# Minibinder substitutions against a MarR family regulator

The target is a MarR family winged helix-turn-helix transcriptional regulator from Gordonia.

Target sequence: MDLHPTDLRALIALLDAERDAEPATPAWLGRKLGGVNSATITSVLDRLERAGLIERTSDPGDRRKVLLSVTDRARDTGREFFGTLVDDALTALDEFSSDELAVIGRFLEAMREASDRSADDQNPT

Starting binder: SKRVSRTELFEFQQLAESLPIPELRKVIIQAEEKHKQAYRDGDEAGERKYVAFQIIGVNVLIKKQ

Computed backbone of the complex, before any changes:
């Protein structure tokens, strides 16, 4: 299933809403994406649902209210965008203090510098 | 929330993927400087945000080579 760039932005926003236990509706999603009109939101939701990435349900307390939820397939897709290693590393950051993050930042800077040297070796002048 | 928004991380990753290596290096260096500033300011949310940008940027940089 080919997803449009807007579909990916919508899916990521919905994954964040799940993480933060924030209810998501089509109107909420339209606002989250910067004021995307309702016709575009309907198309996005149709594509995401056809791809098995979301479900739409009626709120038992208000049948006009559509609630959006993500599926296990959506969670797997989200992990694939960052890569499982990167996603795990990002999650682990919550466990570190400011001083530890400063050390990690210095290490990442060293990795960038080492990568710069590798690129220079591939294009020697 | 103290957690970095996945939306912000996704937007940064899309940017990083789109840039040629010289421009990607500049963006990673900017994240390095913003992390250091957040640390000096005691901005814990910023610290996590910009370290996450460094992780993503370095990962993309390595993949492009």
């Amino acid at each position: 299933m080919d997803l449009h760039p807007t579909d990916l932005r919508a899916l990521i926003a919905l994954l964040d809403a799940e993480r933060d236990a924030e209810p998501a509706t089509p109107a909420w999603l339209g606002r989250k994406l910067g004021g995307v009109n309702s016709a575009t939101i309907t198309s996005v939701l149709d594509r995401l649902e056809r791809a098995g990435l979301i479900e739409r349900t009626s709120d038992p307390g208000d049948r006009r209210k559509v609630l959006l939820s993500v599926t296990d397939r959506a969670r797997d897709t989200g992990r694939e965008f960052f890569g499982t290693l990167v996603d795990d590393a990002l999650t682990a950051l919550d466990e570190f203090s400011s001083d530890e993050l400063a050390v990690i930042g210095r290490f990442l800077e060293a990795m960038r510098e080492a990568s710069d040297r590798s690129a220079d070796d591939q294009n020697p002048t | 929330s103290k957690r970095v928004s996945r939306t912000e991380l996704f937007e940064f990753q899309q940017l990083a993927e789109s840039l040629p290596i010289p421009e990607l290096r500049k963006v990673i260096i900017q994240a390095e400087e913003k992390h250091k500033q957040a640390y000096r300011d005691g901005d814990e949310a910023g610290e996590r945000k910009y370290v996450a940008f460094q992780i993503i940027g370095v990962n993309v940089l390595i993949k492009k080579q």

Every structure and every effect of a substitution described here is inferred from computer prediction, and none is measured.

## The N-terminal loop and helices 1 and 2

What does Y in place of R at binder position 3 do?

Predicted binding is essentially unchanged, so the starting binder remains the reference, the best design so far. Binder R3 lies against target R19 despite their like charges, whereas Y3 rests on target D94. Binder S1 and K2 gain hydrogen bonds to that aspartate, perhaps offsetting the one lost between binder V4 and target R19.

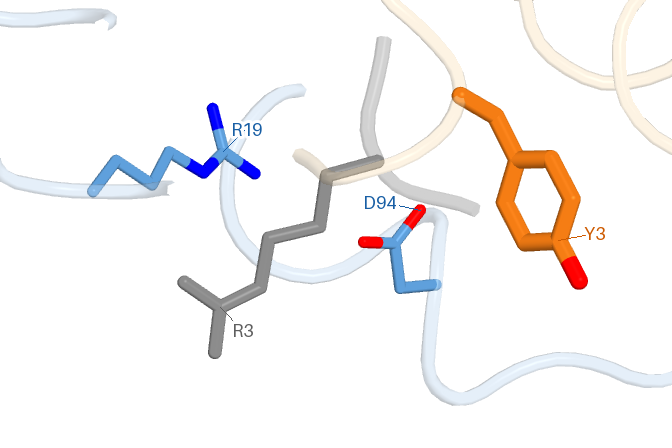
R to Y at position 3, with the old side chain gray, the new one orange and target R19 and D94 blue. These views use one predicted model apiece and draw its polar contacts as dashes; the discussion ignores those that don't recur across predictions.

How does L to I at position 9, in the binder's helix 1, fare?

It is predicted to be harmless, and the reference stays. Both isomers touch target F82 and L90, suggesting that this hydrophobic patch accepts either branching pattern.

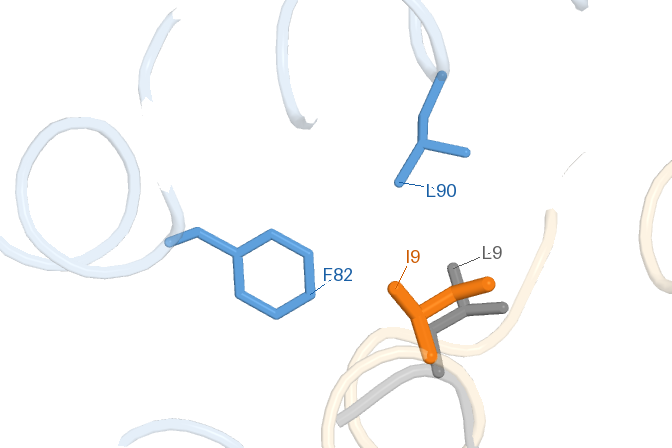
L to I at position 9, beside target F82 and L90.

What follows from I to F at position 29, in helix 2?

Predicted binding holds steady, and I29 is kept. The isoleucine leans on target R112, while the larger ring only grazes it, so this contact may contribute little.

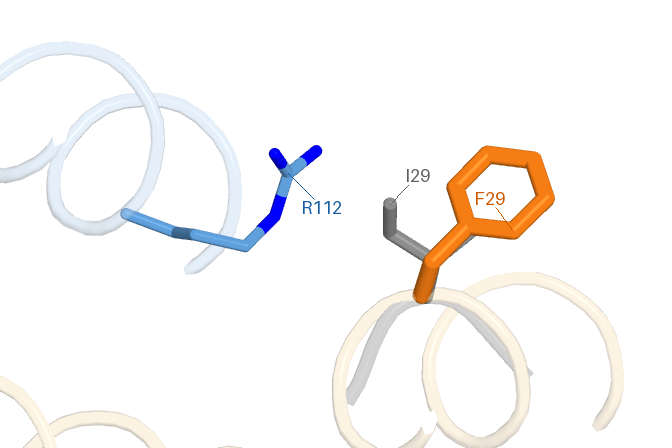
I to F at position 29, near target R112.

Back in helix 1, how does Q to I at position 13 compare?

The mutant is an equivalent predicted binder and is not carried forward. Isoleucine keeps the contact with target F82 but cannot make glutamine's hydrogen bond to the backbone of target F81. That bond may be dispensable, or balanced by a new salt bridge between binder R6 and target D16.

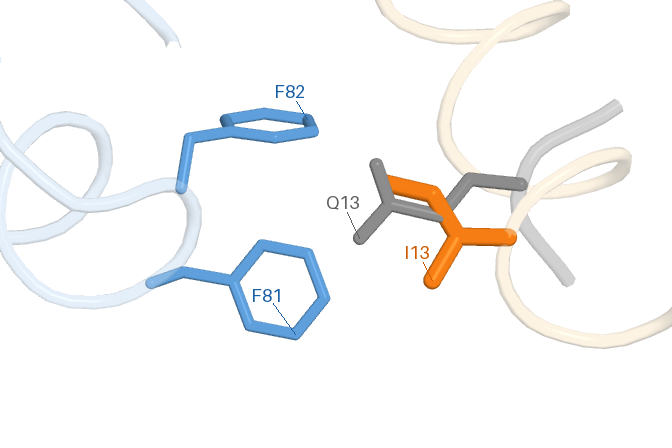
Q to I at position 13, with target F81 and F82.

## Helix 3

What happens when K to R at position 2 accompanies Q to M at position 54?

The pair is predicted to be neutral, leaving the reference as it is. Neither residue at binder position 2 holds a steady contact. Binder M54 gives up glutamine's hydrogen bond to the backbone of target G105 and lies along target G105, L108 and E109, plausibly an even exchange of polar bonding for packing.

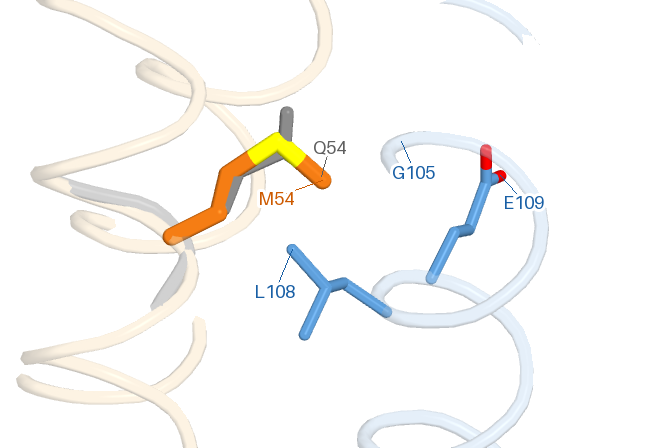
Q to M at position 54, with target G105, L108 and E109.

What is the effect of I to M at position 56?

Predicted binding is improved, and this mutant becomes the reference. I56 meets target F82 and L90, while M56 meets F82 and V86. Binder R6 and F10 also settle against target F82, and R6 gains a salt bridge to target D16. The flexible, unbranched methionine may let the binder fit more closely around this hydrophobic patch.

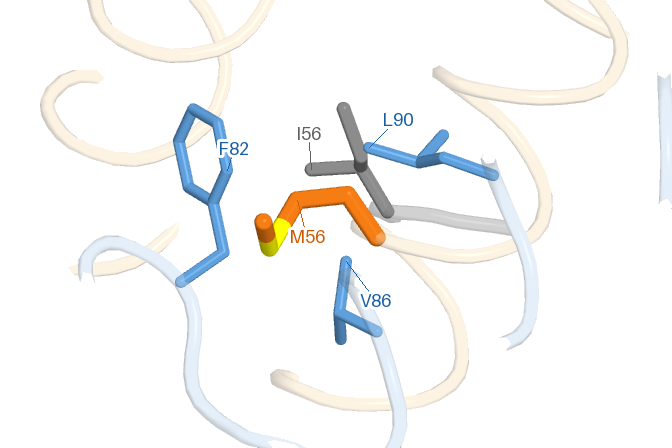
I to M at position 56, among target F82, V86 and L90.

## Around target R9 and R19

How does the complex respond to E to M at binder position 11?

The substitution is predicted to destabilize it and is dropped. Binder E11 forms a salt bridge with target R9, which uncharged methionine cannot do. M11 instead touches target L11 and I12 in a shifted pose, and the binder's loop loses hydrogen bonds to target D16 and R19. The charge pair probably helps position helix 1.

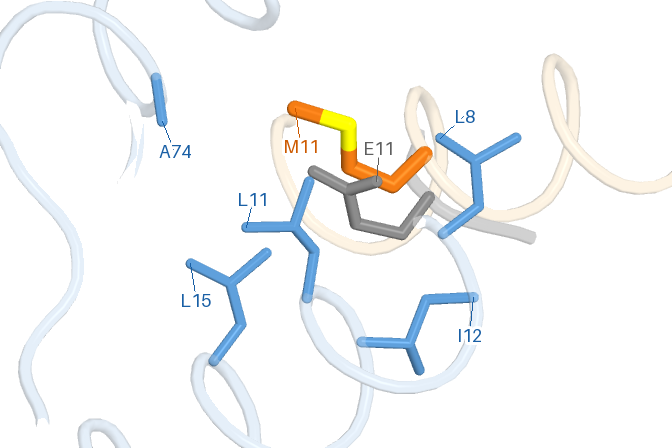
E to M at position 11, with the old binder laid onto the new pose near target L8, L11, I12 and L15.

With M56 in place, what does R to Y at position 3 do?

This mutant is a poorer predicted binder, so R3 stays. Tyrosine again leaves target R19 for D94, but binder S1 and K2 gain no hydrogen bonds this time. That missing compensation may explain the different result.

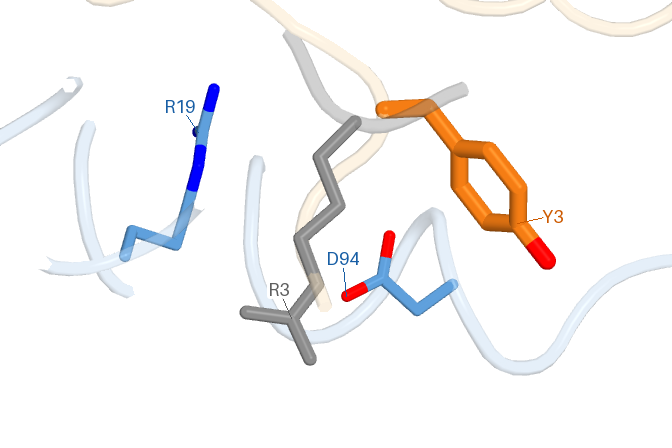
R to Y at position 3, with target R19 and D94.

Where does F to Q at position 10 leave the design?

Predicted binding is reduced, and F10 is retained. Its ring spans target R9, I12, F81 and F82, whereas glutamine reaches only I12 and F81. Binder S5 and T7 also lose hydrogen bonds to target D16, and binder E11 loses its salt bridge. A smaller, polar side chain seems to fill this site poorly and unsettle its neighbours.

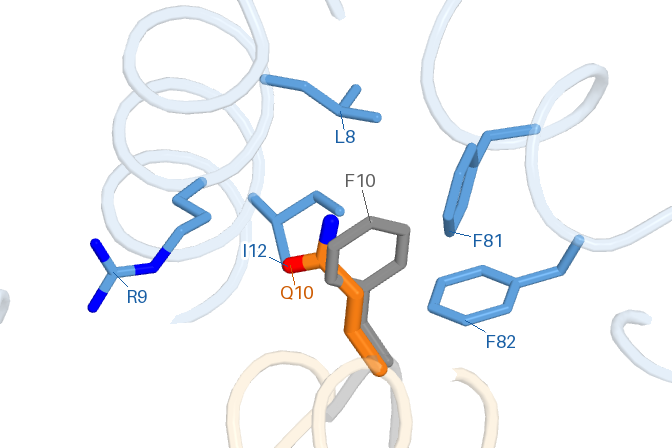
F to Q at position 10, amid target L8, R9, I12, F81 and F82.

## From target F82 to E109

What comes of pairing L to A at position 9 with Q to M at position 54?

Together they are predicted to be helpful, and both enter the reference. Binder A9 still touches target F82 but no longer L90, while binder M54 again trades a hydrogen bond for packing along target G105, L108 and E109. Binder R3 adds a hydrogen bond to the backbone of target R19 and a contact with target D94. Alanine may give the binder room to settle, but neither substitution is tested alone, and the earlier M54 mutant had a different partner substitution and background.

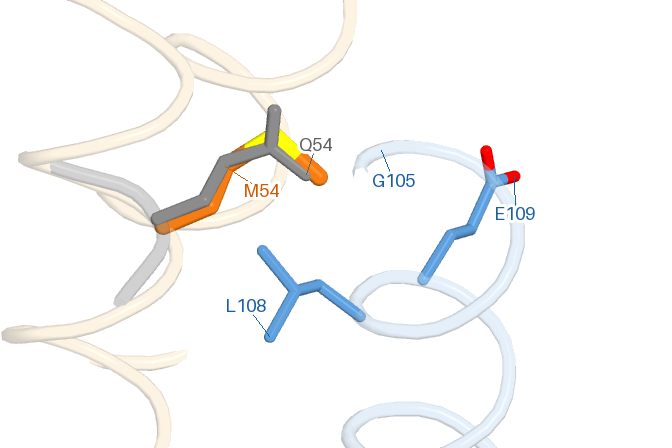
Q to M at position 54, alongside target G105, L108 and E109.

How does R to Y at position 3 fare in this reference?

It is predicted to be very harmful and is discarded. Y3 keeps the contact with target D94 but loses both packing and hydrogen bonding to target R19. Binder R6 also loses contacts with target F82 and D87. Although binder S1 and K2 bond to target D94 again, the interface now seems to depend more on R3.

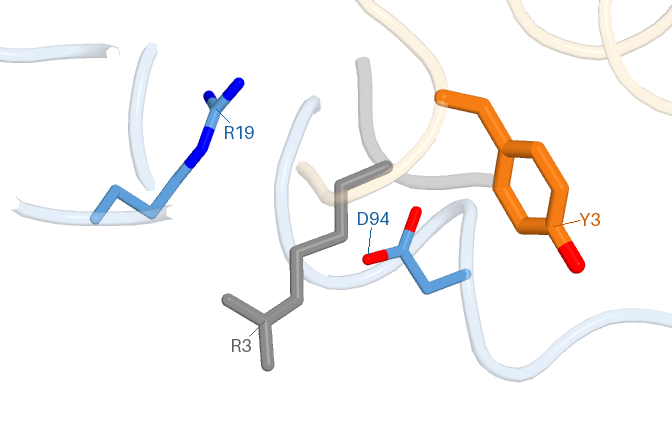
R to Y at position 3, shown with target R19 and D94.

What about V to E at position 51 together with M to W at position 54?

Predicted binding is sharply reduced, and the reference stands. The mutant cannot be placed reliably on the target, so its contacts are unknown. Binder V51 had rested on target L93 and L101, where a charge would probably be costly to bury, and tryptophan may be too bulky beside target G105. Either or both could be responsible.

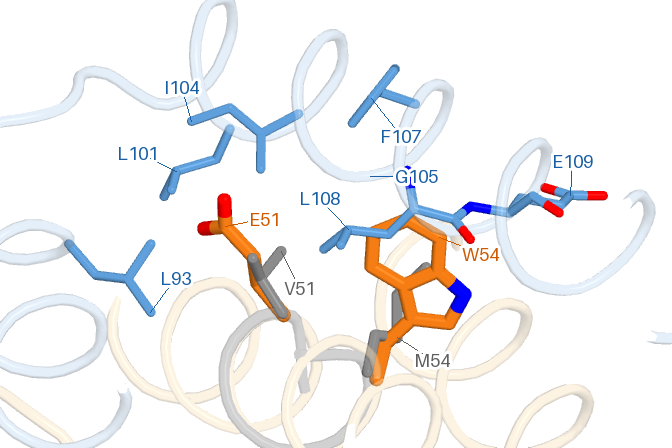
V to E at position 51 and M to W at position 54, laid onto the earlier pose near target L93, L101, G105 and L108.

## Helix 1 and the polar contacts

What results from R to Q at position 6 plus F to M at position 10?

The pair is predicted to destabilize the complex and is not kept. By now binder R6 lies across target F82 and L90, forms a salt bridge with D87 and hydrogen-bonds to T91. Q6 gives these up and bonds to target L15 and D16. Binder M10 touches the same residues as F10, which points toward position 6 without isolating it.

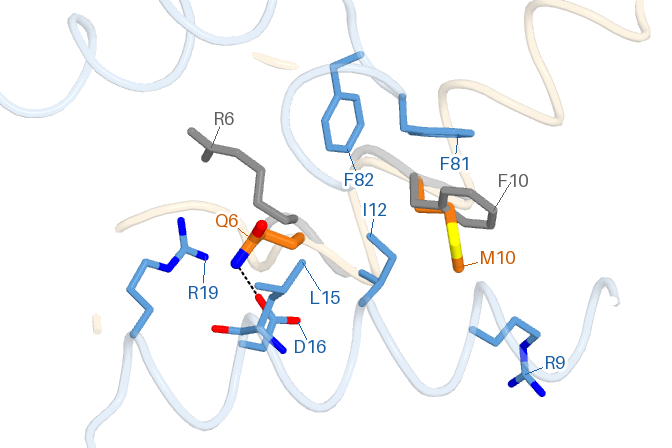
R to Q at position 6 and F to M at position 10, with target R9, I12, D16, F81 and F82.

And what of R to N at position 6 with F to W at position 10?

This is a far poorer predicted binder, so R6 and F10 remain. N6 touches only target G83, while W10 lies on target R79 and F82, away from the site around target I12. Binder R3 loses its hold on target R19 as well. The shorter side chain, the larger ring or both may displace this end of the binder.

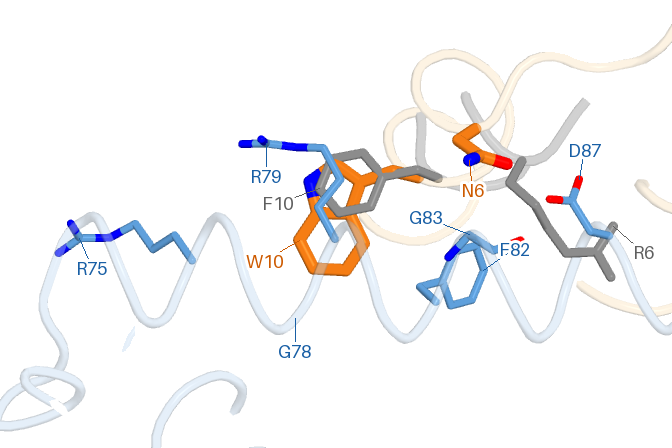
R to N at position 6 and F to W at position 10, with the old binder laid onto the new pose near target R79, F82 and G83.

How do S to N at position 5 and R to A at position 48 act together?

They are predicted to be strongly harmful, and neither is adopted. N5 loses serine's hydrogen bond to target D16. In helix 3, alanine cannot replace the hydrogen bonds from binder R48 to the backbone of target L93 and F96, and only brushes target L93 and L101. Two likely polar anchors disappear at once, so their shares of the loss are unknown.

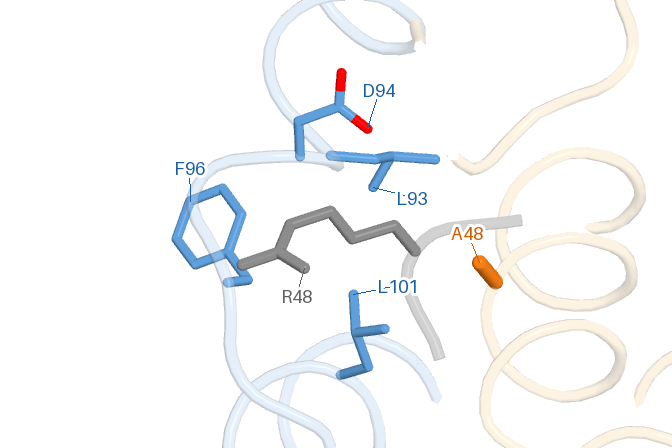
R to A at position 48, near target L93, D94, F96 and L101.

What does E to D at position 11 do?

It is predicted to stabilize the complex and joins the reference. D11 preserves the packing and salt bridge with target R9, and binder T7 now touches that arginine too. Unlike methionine, aspartate keeps the charge, and its shorter reach may draw helix 1 closer, though the contacts change too little to be sure.

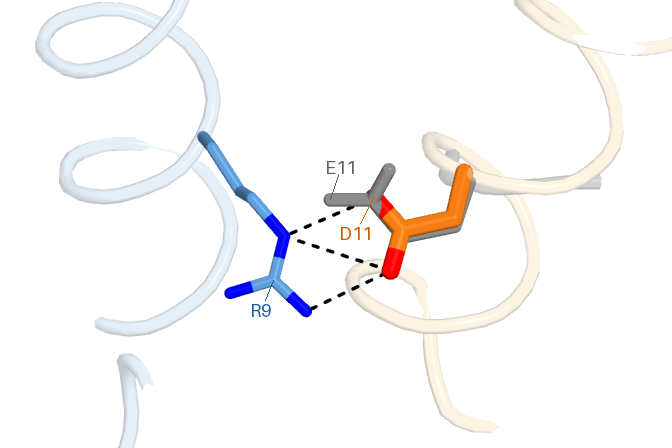
E to D at position 11, beside target R9.

## Helix 2 and target R112

How does I to K at position 28 combine with I to M at position 29?

Predicted binding is reduced, so both isoleucines stay. Old and new side chains all touch target R112, but packing is lost between binder R25 and target D116, and between binder M54 and target E109. Lysine's positive charge may be unwelcome beside an arginine, although its effect cannot be separated from methionine's.

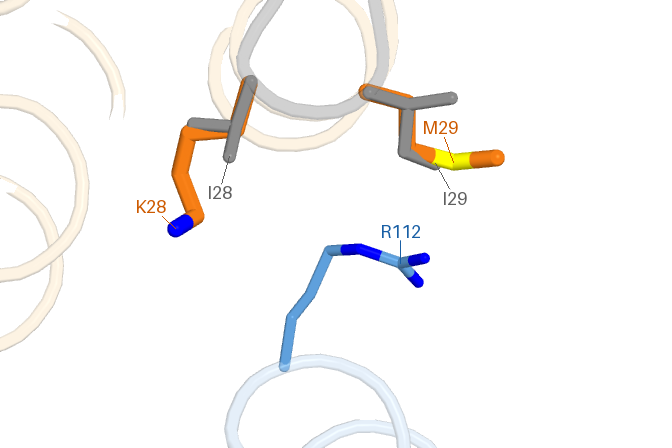
I to K at position 28 and I to M at position 29, with target R112.

## The whole interface

The best design carries A9, D11, M54 and M56. It is a far better predicted binder than the start, with a confidently modelled interface.

Final binder: SKRVSRTEAFDFQQLAESLPIPELRKVIIQAEEKHKQAYRDGDEAGERKYVAFMIMGVNVLIKKQ

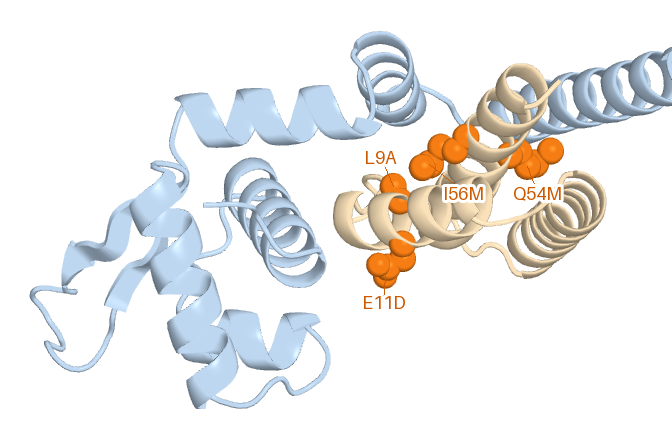
The final complex, with the target pale blue, the binder pale orange and side chains that differ from the start as orange spheres.

The predictions favor a hydrophobic centre surrounded by polar anchors. At the centre, binder F10 covers target L8, I12 and F81, a flexible M56 meets target F82, and a nonpolar V51 rests on target L93 and L101. Binder A9 and M54 are favored as a pair.

Around this centre, the favored binder has an acid at position 11, preferably aspartate, facing target R9. It keeps arginines at position 3 for target R19 and D20, at 6 for target D87 and T91, and at 48 for the target backbone, with S5 bonding to target D16. The evidence for positions 5, 6, 48 and 51 comes only from paired substitutions.

The predictions disfavor methionine at binder position 11, glutamine at 10 and tyrosine at 3, whose cost grows as the design improves. They also disfavor replacing R6 with F10 or S5 with R48 in the same mutant, and the combinations of E51 with W54 and K28 with M29.